# Fitting a minibinder to a 3H domain protein

The site on this 3H domain protein from *Acidaminococcus* poses a mixed chemical problem: hydrophobic side chains on helices and strands lie beside exposed backbone groups and charged residues. A binder must cover the nonpolar surface while compensating any polar groups it removes from water.

Target sequence: MDGHTRRENLRQRLQGAKTPISGAVLAAAFQVSRQVIVQDIALLRAQDVPVISTNRGYLILGEACRVHRFKVRHDLSRMEEELNIFVDAGATVRNVTIDHPVYGTLEGKLNLSSRRDVQRFMKAIRAHPEAPLSNIAGGVHYHTVEAPSREALNEIKEALEAAGFLVK

Starting minibinder, 82 residues: DSFWVYAFFWYLDLHEDFNFRNEEDLIDTLLDLAAADDSGIESASAERLPDGSYRVEIRHRDRYYTFYVTFDGGTITIDPEQ

Backbone model:
Amino acid sequence: MDGHTRRENLRQRLQGAKTPISGAVLAAAFQVSRQVIVQDIALLRAQDVPVISTNRGYLILGEACRVHRFKVRHDLSRMEEELNIFVDAGATVRNVTIDHPVYGTLEGKLNLSSRRDVQRFMKAIRAHPEAPLSNIAGGVHYHTVEAPSREALNEIKEALEAAGFLVK
Amino acid sequence: DSFWVYAFFWYLDLHEDFNFRNEEDLIDTLLDLAAADDSGIESASAERLPDGSYRVEIRHRDRYYTFYVTFDGGTITIDPEQ
């Protein structure tokens, strides 16, 4: 398991926990040293994940457990369906990003929180059918999403998987 | 509104052969694209701000759109006017 994958799994385990998890438990679970876990926590903090250290272990603040970056792919004809999955769960779609081999990370800020927001956004896109809409349909992209609860994020993940939008 | 953010964003994705030499070159290319035929854009301009970002204004069918393009260490962020 490479370090990037381990850190994402570590974050998800802390995000799912109701109480602190000790460094020793995490080290055993991921079959690494405690020093590696300490480094992973530092890297998560550098990425603005609010990991708290306590005498009993590590935990993530509840508010931050509600933000997740989903990797998705779909064509333009299904974009409204995908965006509604997020907002129907009560979440806010903060942005869209893609990783471009030449330009780096491209981010468009959206802040879509309701079907009304999504409809206004889709109306704007559809008013320009000659725009480069085909590339939207073909590309892997990401959404940073803020949900009202961990349960809402799980609901979103399941719906994206069921519709075939989620990229693993 | 978010339309021009998306059009700008996905246009960059389309033009994989772009050879950007600097931030000004990217902004000039986007203004040229905004001025292209069939866009319906009546005017487009950009102003470099003291922090190094660009404020872009577009007039399309009697509507004004303003957004900001920020360059931050390998990330290009397109932000609608708040």

None of these binders has been made or assayed, and every structure and binding effect described is computed. Each variant is built on, and compared with, the best design so far, called the template. Mutations are always in the binder, whose first helix initially lies across the site while its fourth strand pairs with target residues T105 to K109.

## 1. F9L

F9L leaves computed binding essentially unchanged. Leucine keeps target L106 and E107 and reaches G108, but relinquishes V96, T97 and I98. New contacts from binder Y6 and W10 may compensate for the missing ring. The template retains F9.

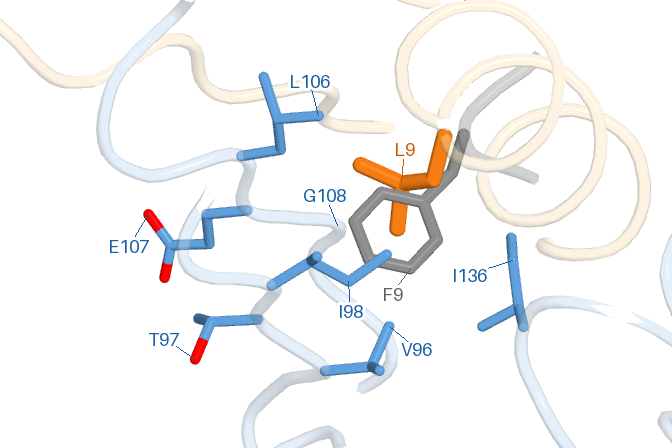
F9L (old side chain gray, new orange) with target residues in blue, including V96, I98 and L106. The close-ups each come from a single predicted structure, whose polar contacts are dashed; the text follows the consensus of the predictions, so the two can differ.

## 2. F3L/D13I/I78Q

With F3L/D13I/I78Q, computed binding goes down. The template's F3 rests on target A124, I125 and H128, D13 touches I98, and I78 pairs with the target strand. The variant cannot be placed reliably, and no single mutation can be blamed.

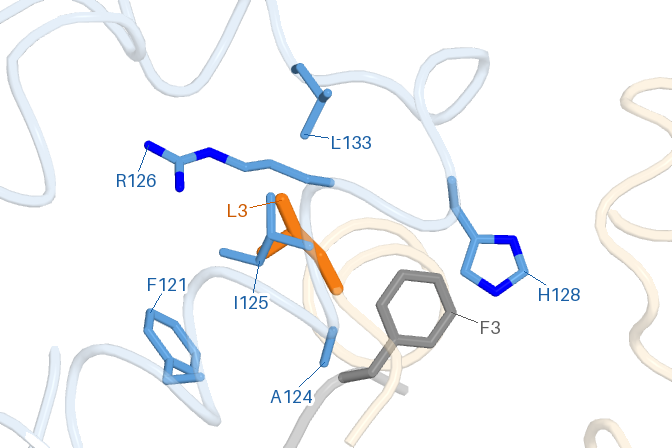
F3L, overlaid on the template's pose, with target A124, I125 and H128.

## 3. D1H/Y6K/H60Y

D1H/Y6K/H60Y is computed to be unfavorable, and its position on the target is uncertain. Binder Y6 had occupied a hydrophobic patch formed by target V96, L110, F121 and I125, where lysine's charge would plausibly be costly. However, H60's hydrogen bond to target H128 is also at stake, whereas D1 only grazed the target.

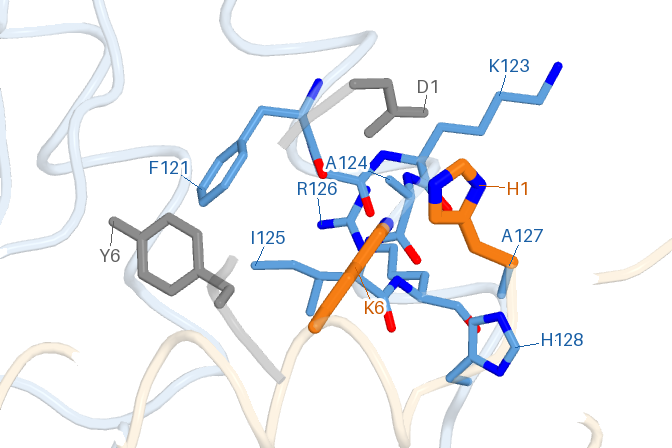
Y6K and D1H, overlaid on the template's pose, with target F121, A124 and I125.

## 4. S39R

Computed binding goes up with S39R. The loop serine made no stable contact, but the long, positively charged arginine forms a salt bridge with target E130, a likely source of the gain. Binder L12 and D13 also acquire hydrogen bonds to target Y103 and H100, respectively. R39 enters the template.

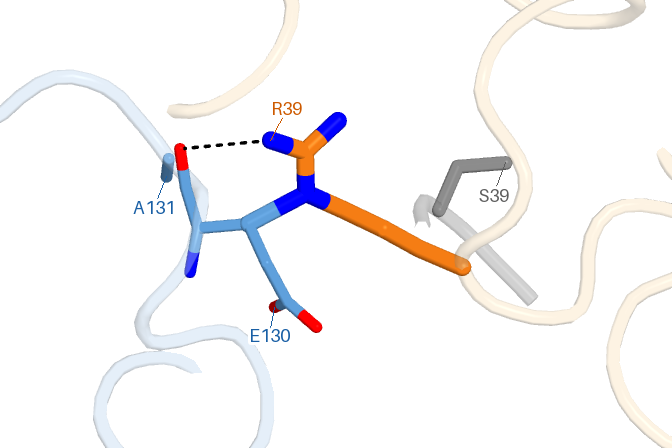
S39R beside target E130 and A131.

## 5. S2P

S2P sends computed binding sharply down. Serine, at the start of the first helix, touched target F121, while the proline variant finds no dependable binding mode. That contact alone does not explain the loss.

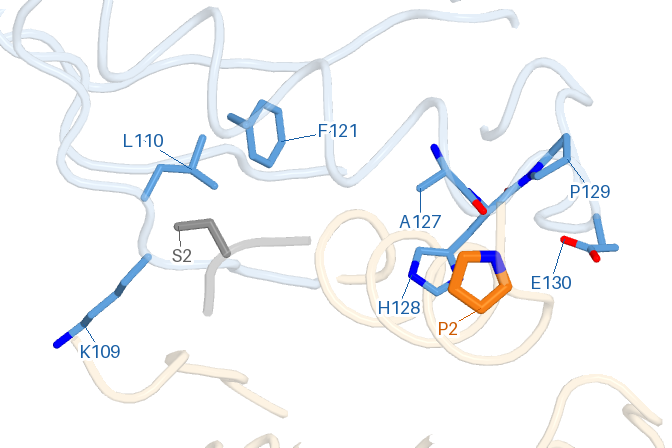
S2P, overlaid on the template's pose, with target L110 and F121.

## 6. W10L

W10L is computed to be strongly unfavorable. The tryptophan lay against target A131 and P132, and without it the binder cannot be positioned with confidence. Leucine is also hydrophobic, so the broad indole ring probably matters for its size and shape.

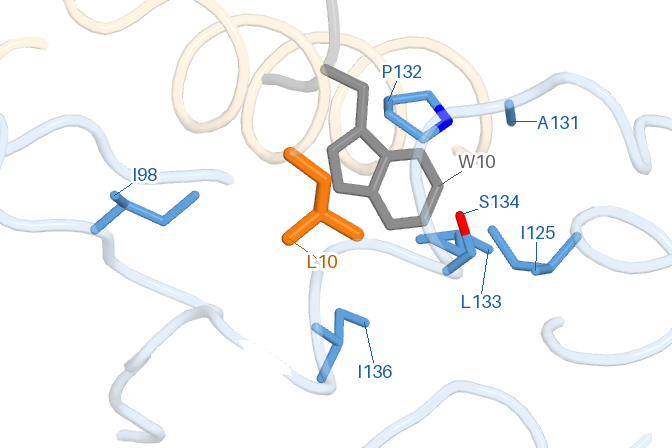
W10L with target A131, P132, L133 and I136.

## 7. L12P/R39A/I78L

For L12P/R39A/I78L, computed binding goes down steeply and no reliable complex emerges. Proline may distort the helix where L12 met target Y103 and L106, alanine cannot bridge to target E130, and leucine alters the pairing strand. These effects cannot be separated.

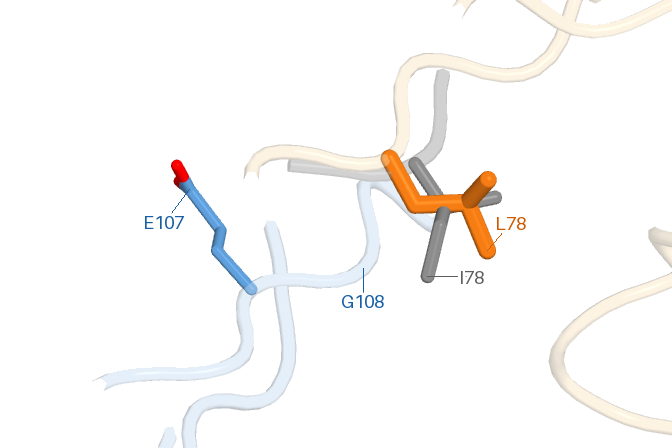
I78L, overlaid on the template's pose, with target E107 and G108.

## 8. Y11F/D13A

Y11F/D13A is computed to be favorable. Neither aromatic residue at binder position 11 makes steady contact. Aspartate 13 touched target I136 and hydrogen-bonded to H100; alanine touches I98 and bonds to H100 through its backbone. Removing charge from these hydrophobic surroundings may help, although its effect is not isolated. Both mutations are retained.

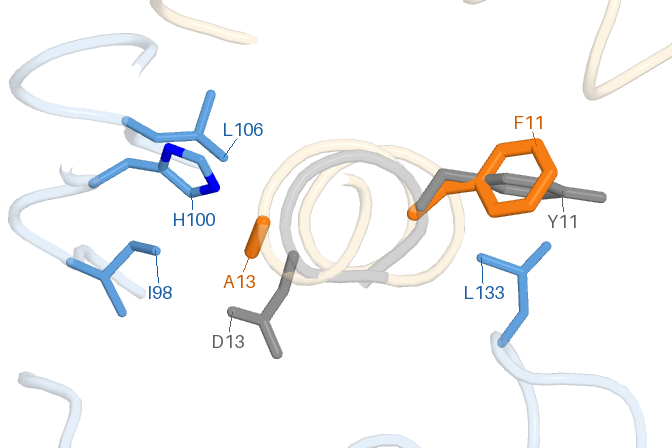
D13A and Y11F, with the old binder overlaid on the new pose, near target I98 and H100.

## 9. D38L

D38L makes computed binding go up substantially. The loop aspartate had no lasting partner, whereas leucine settles against target E130 and A131, and binder R39 gains a backbone hydrogen bond to E130. The mutation probably both buries nonpolar surface and relieves repulsion between acids. This variant becomes the template.

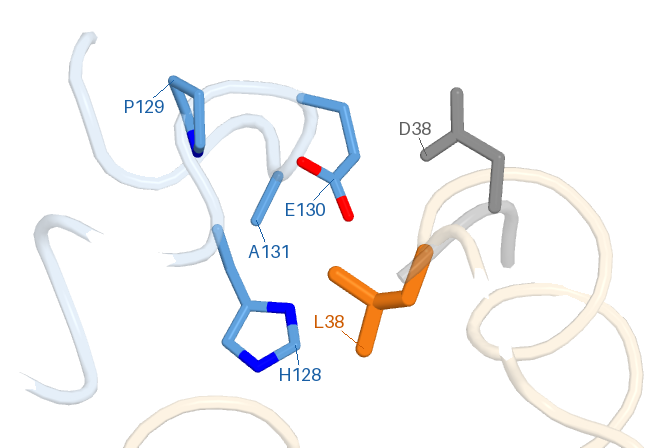
D38L beside the target loop from H128 to A131.

## 10. F9Q/D79S

Computed binding goes far down with F9Q/D79S, leaving the geometry of the complex unresolved. Glutamine puts a polar amide where F9 covered target V96, I98 and L106, and serine forfeits D79's salt bridge to target K109. Either could be responsible.

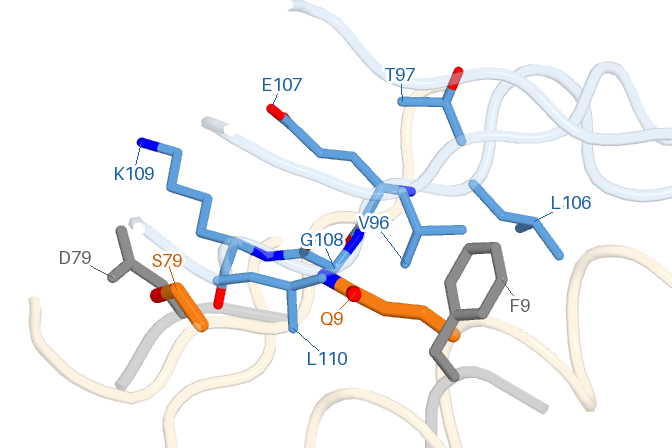
F9Q and D79S, overlaid on the template's pose, with target V96, L106 and K109.

## 11. D37L/H60T

The pair D37L/H60T is computed to be highly unfavorable. Leucine contacts target P132, which aspartate only brushed, but the shorter threonine loses H60's contact with target H128. Binder F18 also leaves target Y103. These losses may outweigh the added packing.

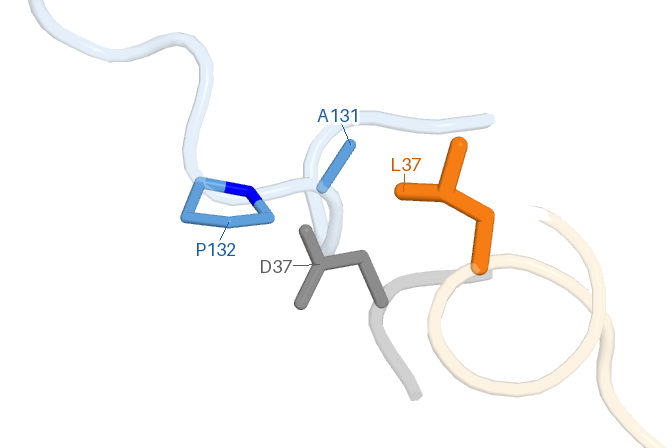
D37L, with the old binder overlaid on the new pose, near target A131 and P132.

## 12. I78F

I78F alone drives computed binding far down, and no convincing placement remains. Isoleucine formed backbone hydrogen bonds with target E107 and K109. Phenylalanine has the same backbone groups, so its bulkier ring may disturb the packing that aligns this strand.

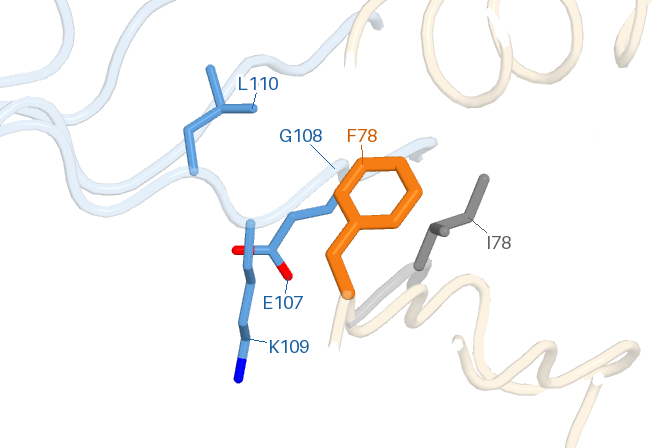
I78F, overlaid on the template's pose, with target E107 to L110.

## 13. G74A/D79T

Under G74A/D79T, computed binding goes down heavily and the binder's location becomes uncertain. Glycine's backbone bonded to target T105, possibly in a conformation that alanine adopts poorly. Threonine also removes the charge that paired with target K109, so both ends of the strand pairing are affected.

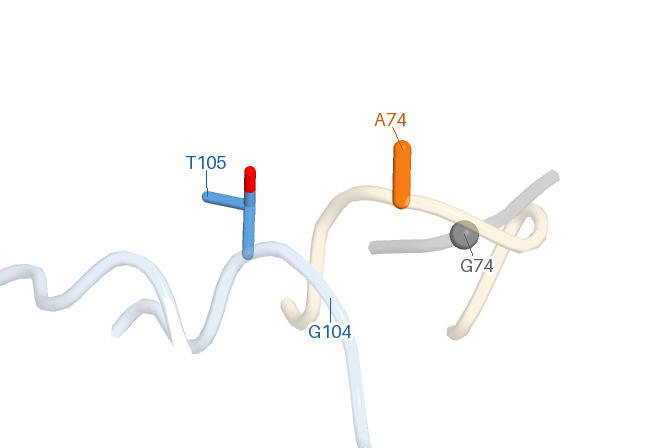
G74A, overlaid on the template's pose, with target G104 and T105.

## 14. S2I/F20Y

S2I/F20Y brings computed binding up. Serine touched only target F121, while isoleucine also reaches L110 and L112; tyrosine preserves F20's contact with target Y103. Fuller coverage of the hydrophobic patch is the likelier explanation, though neither mutation is examined alone. The template takes both.

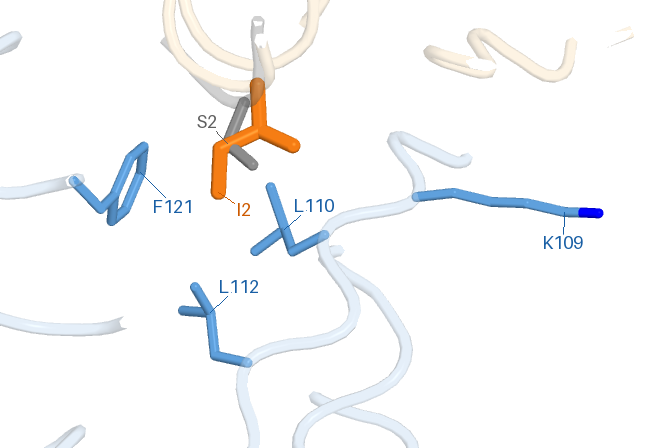
S2I with target L110, L112 and F121.

## 15. A7F/H15N/I76Y

A7F/H15N/I76Y is computed to be very unfavorable and yields no trustworthy arrangement. Binder A7 and H15 scarcely met the target, but I76 contacted target Y103 and L106 and paired with T105 and E107. Either added aromatic ring could crowd the interface.

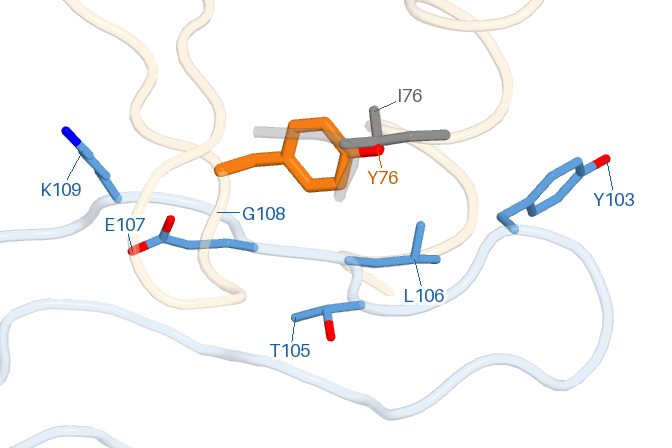
I76Y, overlaid on the template's pose, with target Y103 and T105 to E107.

## 16. L26G

Computed binding goes down markedly with L26G. Leucine, in the second helix, touched target Y103, which glycine cannot reach. Binder Y6, F11 and F18 also lose contacts, suggesting a loosened fold that a new salt bridge from binder R61 to target E130 fails to offset.

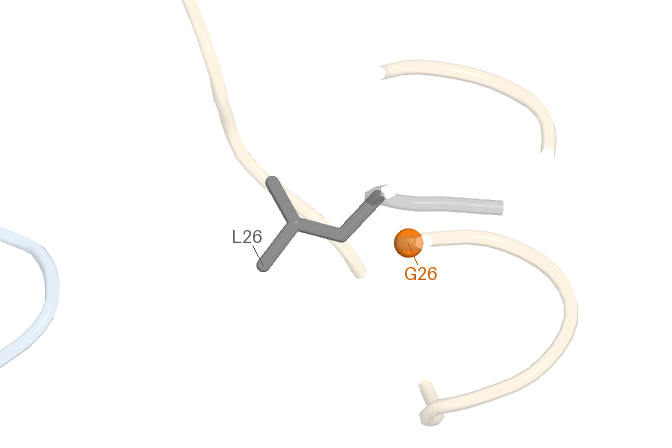
L26G, with the old binder overlaid on the new pose and no target residue near enough to draw.

## 17. A13N/H60T

A13N/H60T is computed to be strongly unfavorable. The binder shifts: asparagine gives up alanine's contacts with target I98 and H100, threonine misses target H128, and binder I2 leaves target L110 and L112. Both H60T variants fare poorly in the predictions, but each carries a second mutation.

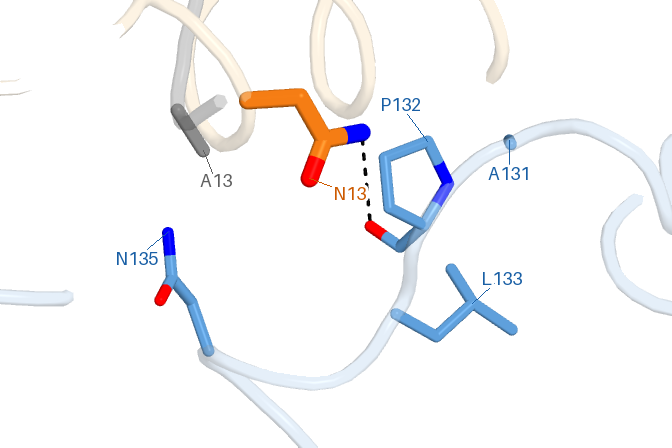
A13N, with the old binder overlaid on the new pose, near target A131, P132 and L133.

## 18. I2P/A7L/F11V

With I2P/A7L/F11V, computed binding goes up. Proline keeps isoleucine's contacts with target L110, L112 and F121. Leucine lies against target P132 and L133, where alanine barely reached L133, while valine largely withdraws from P132. The added packing at position 7 may account for the gain. All three are retained. Given the outcome of S2P, proline's effect evidently depends on the surrounding sequence.

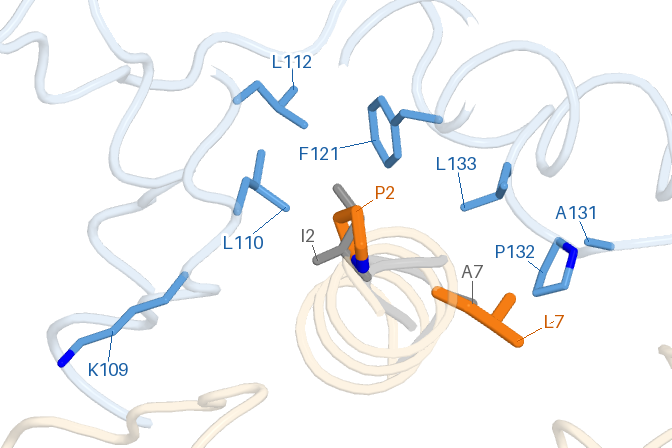
I2P and A7L with target L110, L112, F121, P132 and L133.

## What the target asks of a binder

The last variant is the best overall, with a confidently modelled interface and computed binding far above the starting design's. It carries S2P/A7L/Y11V/D13A/F20Y/D38L/S39R.

Final sequence: DPFWVYLFFWVLALHEDFNYRNEEDLIDTLLDLAAADLRGIESASAERLPDGSYRVEIRHRDRYYTFYVTFDGGTITIDPEQ

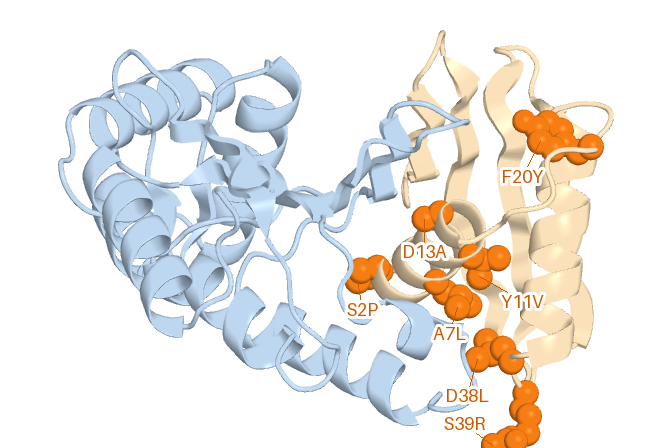
The final complex, with the target pale blue, the binder pale orange and side chains changed from the start as orange spheres.

The predictions favor a largely nonpolar face on the first helix. Binder positions 2, 3, 6 and 7 cover the target patch around L110, F121, I125 and L133. Position 9 accepts phenylalanine or leucine, position 10 prefers tryptophan to leucine, and alanine appears to suit position 13. Binder L12, F18, Y20 and L26 gather around target Y103.

At the target's H128–A131 loop, the predictions favor leucine at binder position 38, arginine at 39 and, less certainly, histidine at 60. Along the target's T105–K109 strand, they favor preserving the backbone pairing through binder G74, I76 and I78, with D79 facing K109.

The clearest things to avoid are shrinking binder W10 or L26 and placing phenylalanine at 78. Polar replacements at 6 and 9 also look costly in the predictions, though that evidence comes only from combined mutations.